# Fitting a helical minibinder around an isoleucine on a STAS/SEC14 domain

An isoleucine near the start of a helix is the most distinctive feature of this site, with a threonine and an alanine just before it and several arginines around it. The target is a STAS/SEC14 domain-containing protein from Myxococcota, and the binder is an 80-residue miniprotein. Every structure and outcome here is computed, and none rests on a binding measurement.

Target sequence: MTAMSTPPFEPWLTLRVDGPVAVMTRTATPFERIEDVRRAYGTLTETLEALEAVPCLLTDLRPAPGRNDPAFEKVLAPLRRRIYAAFERRAVVVRTAIGRLQVQRHADADGIAMRVFLEPDEALDWLRGS

Starting binder: MSKKEGIIMILDEVVIVMAANRDNVDEPLWQAARETFREMGLSEEVIDELIPLLDMFVKGILPKEALDRYYKEAIEELTQ

Here is the predicted structure of the unmutated complex.
């Protein structure tokens, strides 16, 4: 059986590993079906949980469409919590000041420790202890 | 993605966030909205016109369709 296949979470999510940091990007590709959300985040979660020696997560939300159906958020929230639980440090990068405030408020409401940045280099520096 | 599409996405984001927080609108939220408009390149004059309209929308006084018409003018300013 060939192992040469596109990751199941593409094209909505991409993942790269940069030393101690897993870099997850939410692309501009919109989710059209709830099943796609569950599959993409489910398979991404399993992939992230299998990583070794990668204690940090950077989530880049700058390309994201910026809008989600409440039904999608209901499915997404528990998967997001599981992803975050796999890491020691978490940073999120967003495009706008209002997006930064909203992401921080959601994290606070969910009891999730993380920091939100407008610049990816600042997020990476913080994740690595700079 | 076109410049115009990017502008529309950011304007939509502001509306979505303000609506989601309508029961707890506070000064940090207004400052974040203003900063977002500045990051887009809107002039302080335009921002000062938009904020009261957005406030009226959040309070349920101004319908979404009316707010969208004013956003159309902001888009034209940024894409001239």
């Amino acid at each position: 059986m060939t192992a040469m296949s596109t990751p199941p979470f593409e094209p909505w999510l991409t993942l790269r590993v940069d030393g101690p940091v897993a870099v997850m990007t939410r692309t501009a590709t919109p989710f059209e079906r709830i099943e796609d959300v569950r599959r993409a985040y489910g398979t991404l979660t399993e992939t992230l949980e299998a990583l070794e020696a990668v204690p940090c997560l950077l989530t880049d939300l700058r390309p994201a469409p910026g809008r989600n159906d409440p039904a999608f958020e209901k499915v997404l929230a528990p998967l997001r919590r599981r992803i975050y639980a796999a890491f020691e440090r978490r940073a999120v990068v967003v495009r706008t000041a209002i997006g930064r405030l909203q992401v921080q408020r959601h994290a606070d409401a969910d009891g999730i420790a993380m920091r939100v940045f407008l610049e990816p280099d600042e997020a990476l520096d913080w994740l690595r202890g700079s | 993605m076109s410049k115009k599409e990017g502008i529309i996405m950011i304007l939509d984001e502001v509306v979505i966030v303000m609506a989601a927080n309508r029961d707890n609108v506070d000064e940090p939220l207004w400052q974040a909205a203003r900063e977002t408009f500045r990051e887009m390149g809107l002039s302080e004059e335009v921002i000062d016109e938009l904020i009261p309209l957005l406030d009226m929308f959040v309070k349920g006084i101004l319908p979404k369709e009316a707010l969208d018409r004013y956003y159309k003018e902001a888009i034209e300013e940024l894409t001239q």

That isoleucine is the target's Ile98. The binder's first helix meets it with Glu13, Val14, Val17 and Met18, and the second with Leu29, Ala32 and Thr36. Toward the edge, the binder's Asn21 hydrogen-bonds to the target's Gln102, and its Asp26 forms a salt bridge with the target's Arg105.

Throughout, residues numbered below 40 are the binder's and those above 60 are the target's. Each variant is built on the best design so far, the reference, which at first is the starting binder.

## M9Q+E39H

In the reference, Met9 rests against the target's Pro65, and Glu39 hydrogen-bonds to the backbone of Ala97. With both replaced, the variant is predicted to match the reference, which stays in place. Gln9 finds a hydrogen bond to Arg95, while His39 makes no lasting contact. Either the old contacts contribute little, or the gain and the losses cancel.

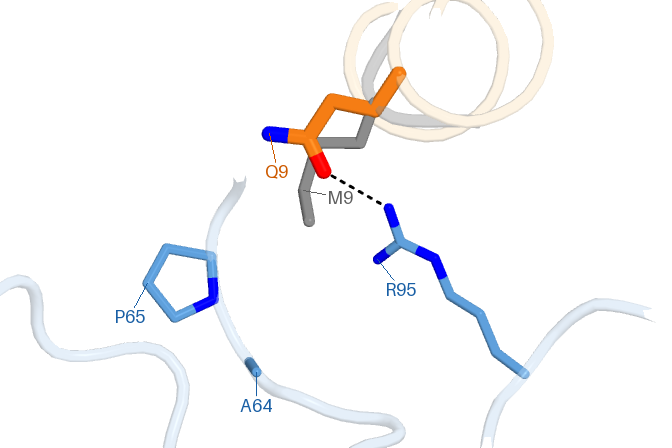
M9Q near the target's Ala64, Pro65 and Arg95, with the old side chain in gray, the new one in orange and target residues in blue. These views use one predicted model apiece and draw its polar contacts as dashes; the text counts only contacts that most of the models share.

## E13F+N24Y

Glu13 hydrogen-bonds to the target's Thr96 and lies against both Thr96 and Ile98, whereas Asn24, in a loop, only grazes Arg105. Against the reference, this variant loses on predicted affinity. Phe13 contacts Ile98 and Gly99, Tyr24 has no stable partner, and Ile10 picks up Arg95. Giving up the polar contact at position 13 is a plausible cost, though the two substitutions cannot be separated.

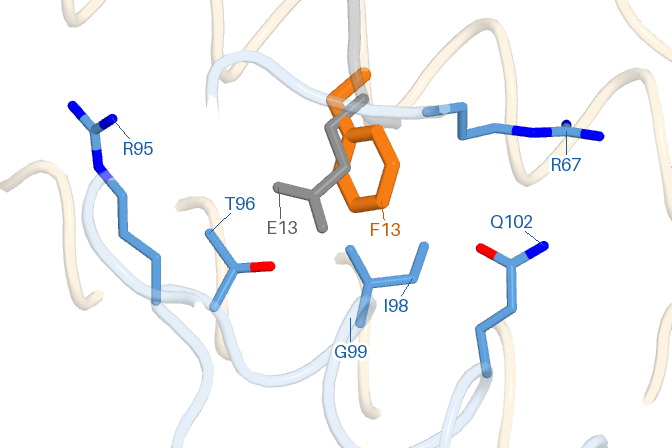
E13F with the target's Arg95, Thr96, Ile98 and Gly99.

## N21T+E39Q

Asn21 supplies the hydrogen bond to the target's Gln102, and Glu39 the one to the Ala97 backbone. The variant is expected to keep its affinity, and the reference is unchanged. Thr21 falls out of contact, but Gln39 sits against Thr96 and bonds to the backbone of both Arg95 and Ala97. One may compensate for the other.

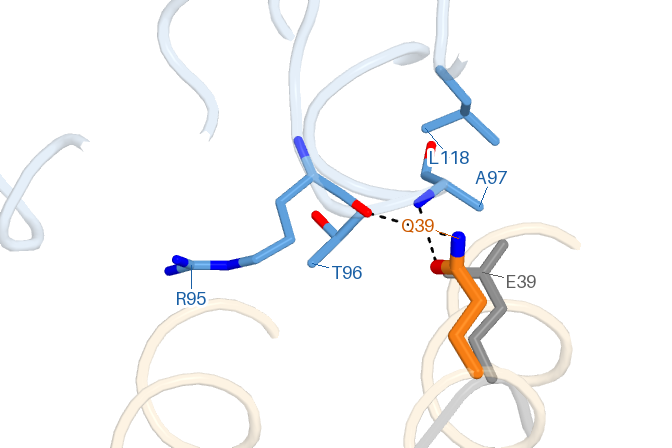
E39Q beside the target's Arg95, Thr96, Ala97 and Leu118.

## E13I

Here Glu13, with its hold on Thr96 and Ile98, is changed alone. The variant shows reduced binding in the prediction. Ile13 only brushes those two residues. A branched hydrocarbon cannot hydrogen-bond to a threonine, and this one apparently offers little packing in return.

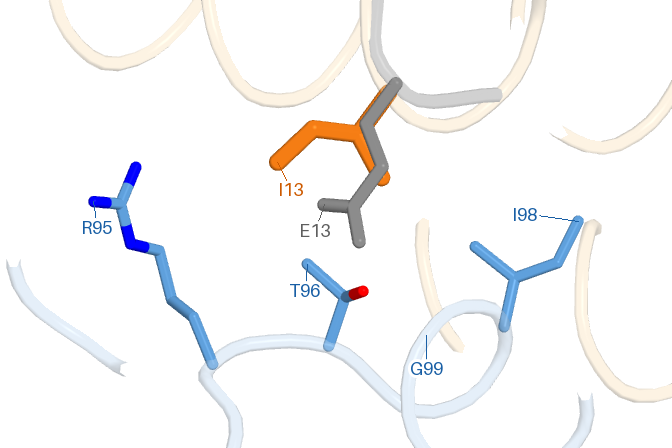
E13I facing the target's Thr96 and Ile98.

## E13L

Leucine, which suits a helix better than isoleucine, now replaces the same Thr96-bonded glutamate. It is predicted to underperform the reference. Leu13 reaches Ile98 but not Thr96, and the binder's Val14 and Leu29 both let go of Ile98. The added hydrophobic group seems to disturb the existing packing more than it adds to it.

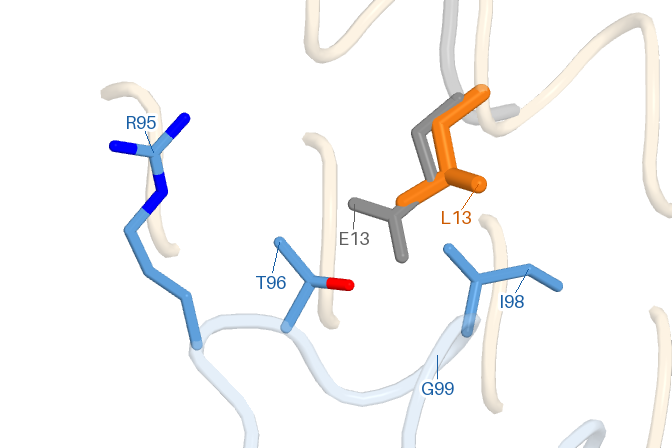
E13L among the target's Arg95, Thr96, Ile98 and Gly99.

## A20P+L29S

Ala20, in the first helix, is at the fringe of the target's Gln102, while Leu29 covers Ile98 and Leu101. The variant loses heavily on computed affinity. It cannot be placed reliably on the target, so there are no new contacts to read. Proline interrupts a helix's hydrogen bonding and serine removes a hydrophobic surface, and either could be responsible.

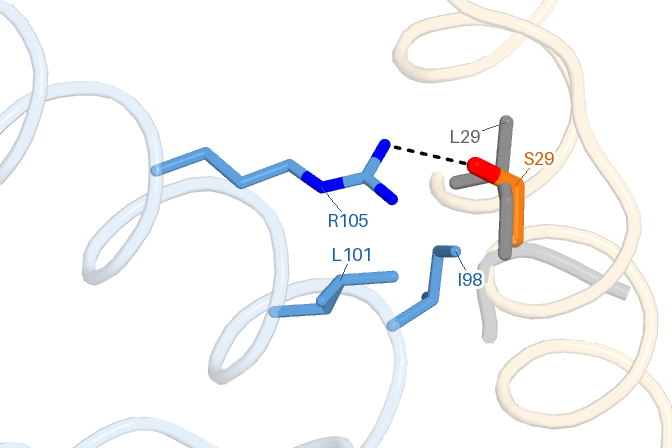
L29S with the target's Ile98, Leu101 and Arg105.

## E13R+E39R

Both glutamates become arginines, one at the contact with Thr96 and Ile98 and the other at the Ala97 backbone. The variant is predicted to lose affinity. Arg39 lies against Leu118 and forms a salt bridge with Glu119, but Arg13 merely skims Gly66, Arg67, Thr96 and Ile98. I suspect position 13, where a positive charge now sits near the target's Arg67 and Arg95, though the pairing leaves that unproven.

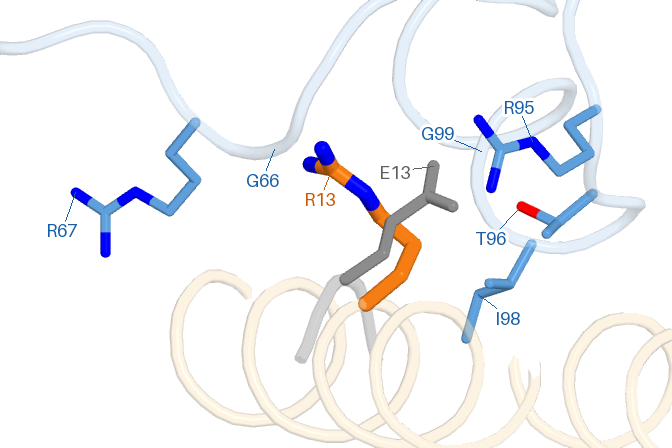
E13R near the target's Gly66, Arg67, Arg95, Thr96 and Ile98.

## T36L

Thr36, in the second helix, touches the target's Thr96 and Ile98 and hydrogen-bonds to the Ile98 backbone. With leucine there, modelled binding is sharply reduced, and no dependable complex emerges. Backbone amides in the first turn of a helix lack partners within that helix, and a threonine hydroxyl is well suited to satisfy them. Leucine probably both removes that bond and crowds the spot.

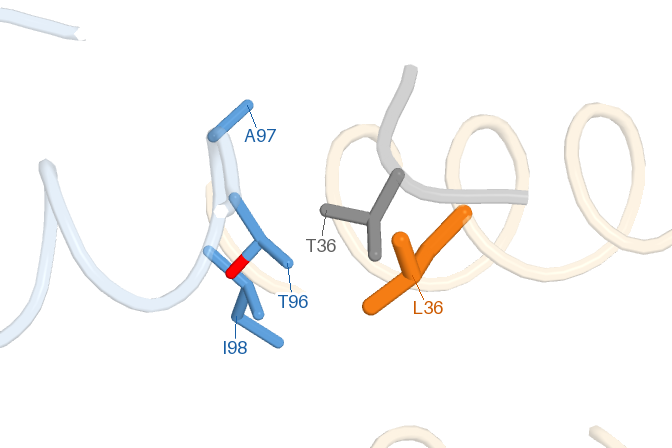
T36L at the target's Thr96, Ala97 and Ile98.

## L29D+A32W

Leu29 and Ala32 lie about a helical turn apart, and both contact the target's Ile98 and Leu101. The variant falls far short of the reference in the prediction, and its position on the target is uncertain. A charge against hydrophobic side chains and an indole in the space of a methyl group are both likely liabilities.

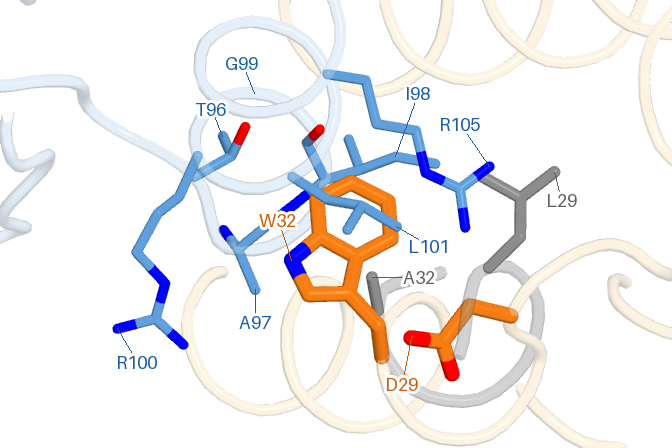
L29D+A32W laid onto the reference pose, near the target's Ala97, Ile98, Leu101 and Arg105.

## N21Q+L29I

These substitutions are conservative, at the Gln102 hydrogen bond of Asn21 and the Ile98 and Leu101 contacts of Leu29. Against the reference, the variant loses on predicted affinity. Gln21 only grazes Gln102 and Arg105, and Ile29 meets Leu101 and Arg105 but leaves Ile98. Side-chain length and branching seem to matter even when the chemistry is preserved, although the loss cannot be assigned to either position.

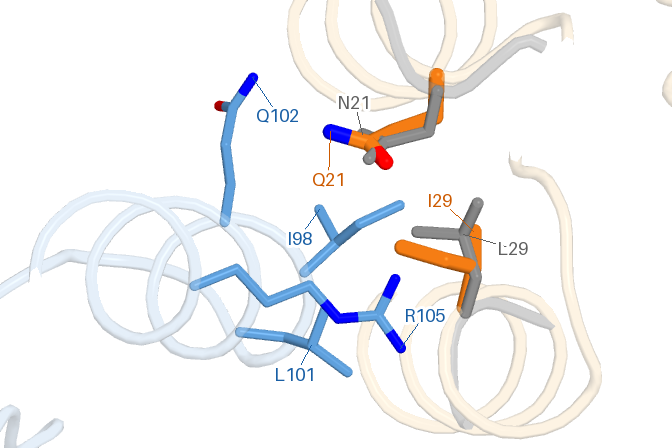
N21Q+L29I with the target's Ile98, Leu101, Gln102 and Arg105.

## A32L

This time only Ala32 changes, its methyl group against Ile98 and Leu101 giving way to leucine. The variant is expected to lose much of its affinity, and it has no well-defined binding mode. Leucine suits these neighbours chemically, so the likely problem is room: the helix seems to pass too close to the target for a larger side chain.

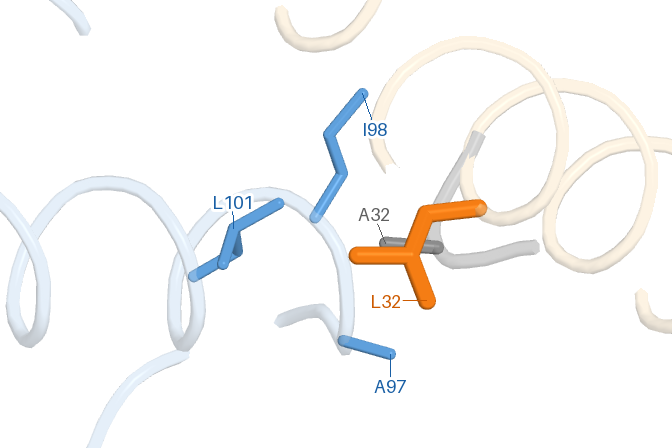
A32L opposite the target's Ala97, Ile98 and Leu101.

## E13W

Tryptophan takes the place of Glu13 and its contacts with Thr96 and Ile98. Predicted binding is greatly reduced. Despite its size, Trp13 makes only glancing contact with Thr96, Ile98 and Gly99, and Val14 loses Ile98. The ring apparently finds no pocket, and nothing makes up for the missing polar contact.

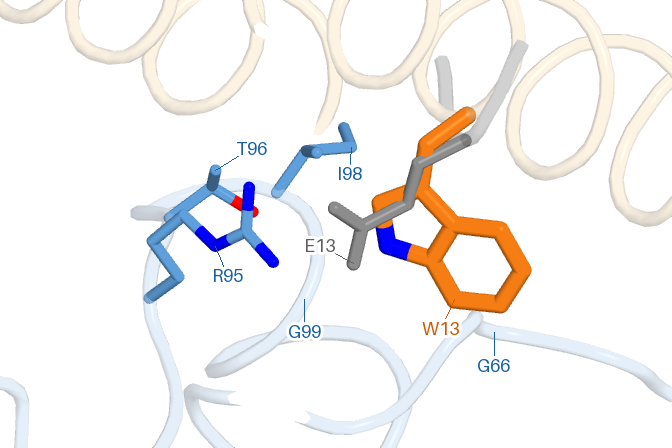
E13W beside the target's Gly66, Thr96, Ile98 and Gly99.

## A32D

Aspartate, smaller than leucine but charged, replaces the alanine facing Ile98 and Leu101. The variant is predicted to underperform the reference by a wide margin, with no trustworthy placement on the target. A carboxylate here would probably have to shed its water against hydrocarbon, and it is still bulkier than a methyl group.

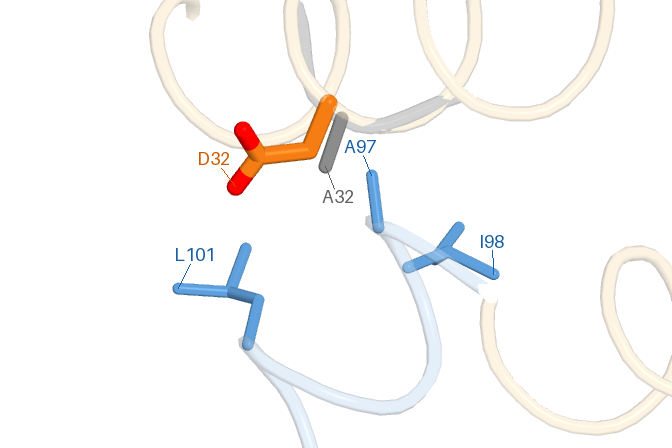
A32D laid onto the reference pose, by the target's Ala97, Ile98 and Leu101.

## A32P

Proline offers a compact, nonpolar alternative to Ala32 at the same Ile98 and Leu101 contact. The variant loses badly on computed affinity. Pro32 does touch Ala97, Ile98 and Leu101, but the surrounding interface shifts. Asn21 gains a hydrogen bond to Arg105 and Thr36 one to the Ala97 backbone, while the Asp26 salt bridge breaks and Val14 and Leu29 leave Ile98. Proline may distort the helix, so this position appears to need both a small side chain and a regular backbone.

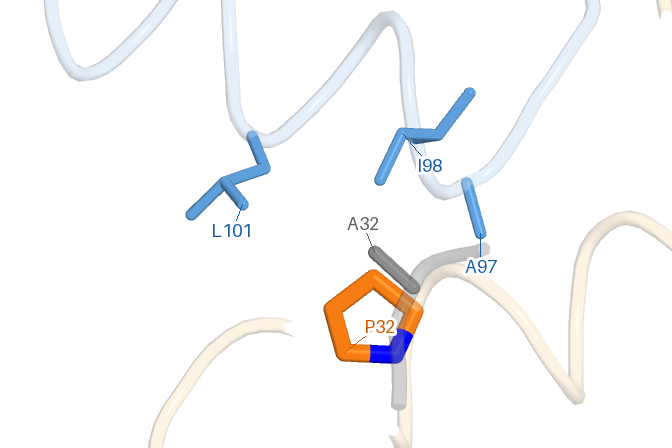
A32P with the target's Ala97, Ile98 and Leu101.

## M9I+I16P

Both positions are in the first helix and face a target loop, Met9 at Pro65 and Ile16 at Arg67. The variant suffers a large predicted loss of affinity, and no reliable docked arrangement is found. A mid-helix proline is the more obvious suspect, but Ile9 may contribute.

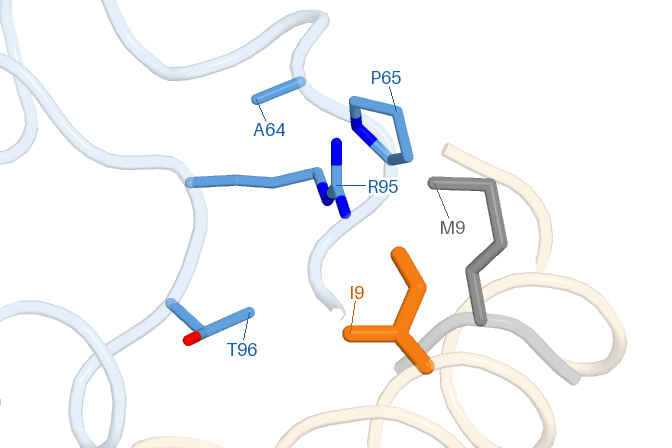
M9I laid onto the reference pose, near the target's Ala64, Pro65, Arg95 and Thr96.

## E13D

Glu13, hydrogen-bonded to Thr96 and touching Ile98, is shortened by one methylene. The variant shows improved binding in the prediction and becomes the reference. Asp13 stays against Thr96 and forms a salt bridge with Arg95. Met9 also reaches Arg95, Ile16 adds Gly66 and Thr36 bonds to the Ala97 backbone, though Leu29 loses Leu101.

Like the other replacements at position 13, aspartate gives up the Thr96 hydrogen bond here, but it alone gains a salt bridge in exchange. The shorter arm probably sets the negative charge where Arg95 can use it.

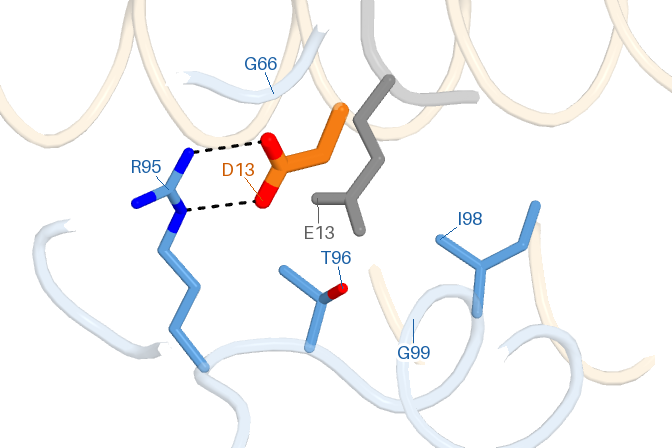
E13D among the target's Gly66, Arg95, Thr96 and Ile98.

## I10Q+E39R

In the reference, which now carries Asp13, Ile10 lies against Thr96, and Glu39 only brushes Thr96, Ala97 and Leu118. The variant is predicted to outperform it, and both substitutions are carried forward. Gln10 keeps the Thr96 contact and Arg39 settles against Leu118, while Asp13 gains packing with Arg95 and a hydrogen bond to Thr96.

Neither substitution can be credited alone, and the Glu119 salt bridge seen with E13R+E39R is absent. Still, the result supports the suspicion that Arg13 was the liability in that pair.

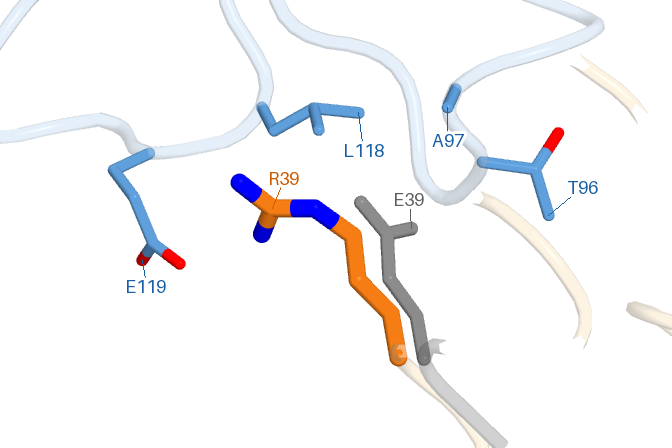
E39R near the target's Thr96, Ala97, Leu118 and Glu119.

## Q10S+A20H

Gln10 touches the target's Thr96, and Ala20 has only marginal contact with Gln102. Against the reference, the variant loses heavily on predicted affinity. Ser10 makes no persistent contact, and His20 just reaches Gln102 and His106. Met9 gains Thr96, but Asp13 loses its packing with Arg95 and its hydrogen bond to Thr96. Gln10 may help seat Asp13, or histidine may be too bulky at position 20.

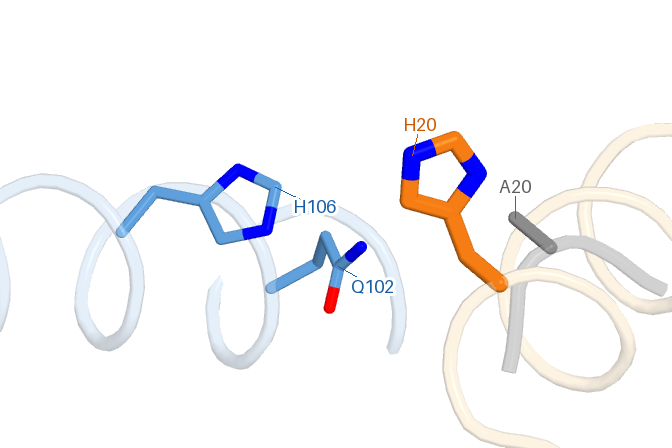
A20H beside the target's Gln102 and His106.

## V17L

Val17, in the first helix, sits against the target's Ile98 and Gln102. With leucine in its place, the variant is expected to lose a great deal of affinity. Leu17 touches the same two residues, so the contacts do not explain the drop. A fit too tight for an extra carbon is one possibility.

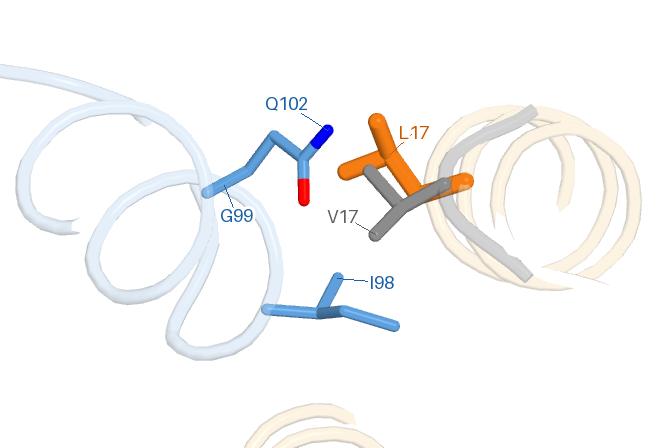
V17L with the target's Ile98, Gly99 and Gln102.

## The resulting design

The best design carries I10Q+E13D+E39R. Its predicted binding is far better than that of the starting binder, and its interface is modelled with confidence.

Final binder: MSKKEGIIMQLDDVVIVMAANRDNVDEPLWQAARETFRRMGLSEEVIDELIPLLDMFVKGILPKEALDRYYKEAIEELTQ

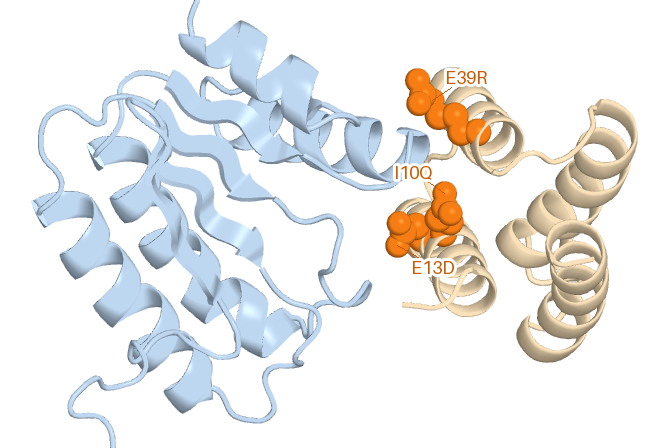
The whole final complex, with the target in pale blue, the binder in pale orange and the side chains that differ from the start as orange spheres.

## What this target wants

The predictions favor a close hydrophobic fit around the target's Ile98 and Leu101, built from the binder's Val14, Val17, Met18, Leu29 and Ala32. Alanine at 32 and valine at 17 fare much better than any replacement tried. Leucine also looks preferable at 29, though it was only changed in pairs, and Val14 and Met18 were never varied.

Beside that core, they favor precise polar contacts: threonine at 36 for the backbone of Ala97 and Ile98, and a short acid at 13 for Arg95 and Thr96. Gln10 and Arg39 are favored as a pair, with position 39 otherwise appearing fairly tolerant. Asn21 and Asp26 hold the edge at Gln102 and Arg105, but their individual worth is not established.

The models argue against hydrophobic or aromatic side chains at 13, and probably a positive one too. They also disfavor extra bulk at 17, 32 or 36, charge against the hydrophobic core, and proline within either contacting helix.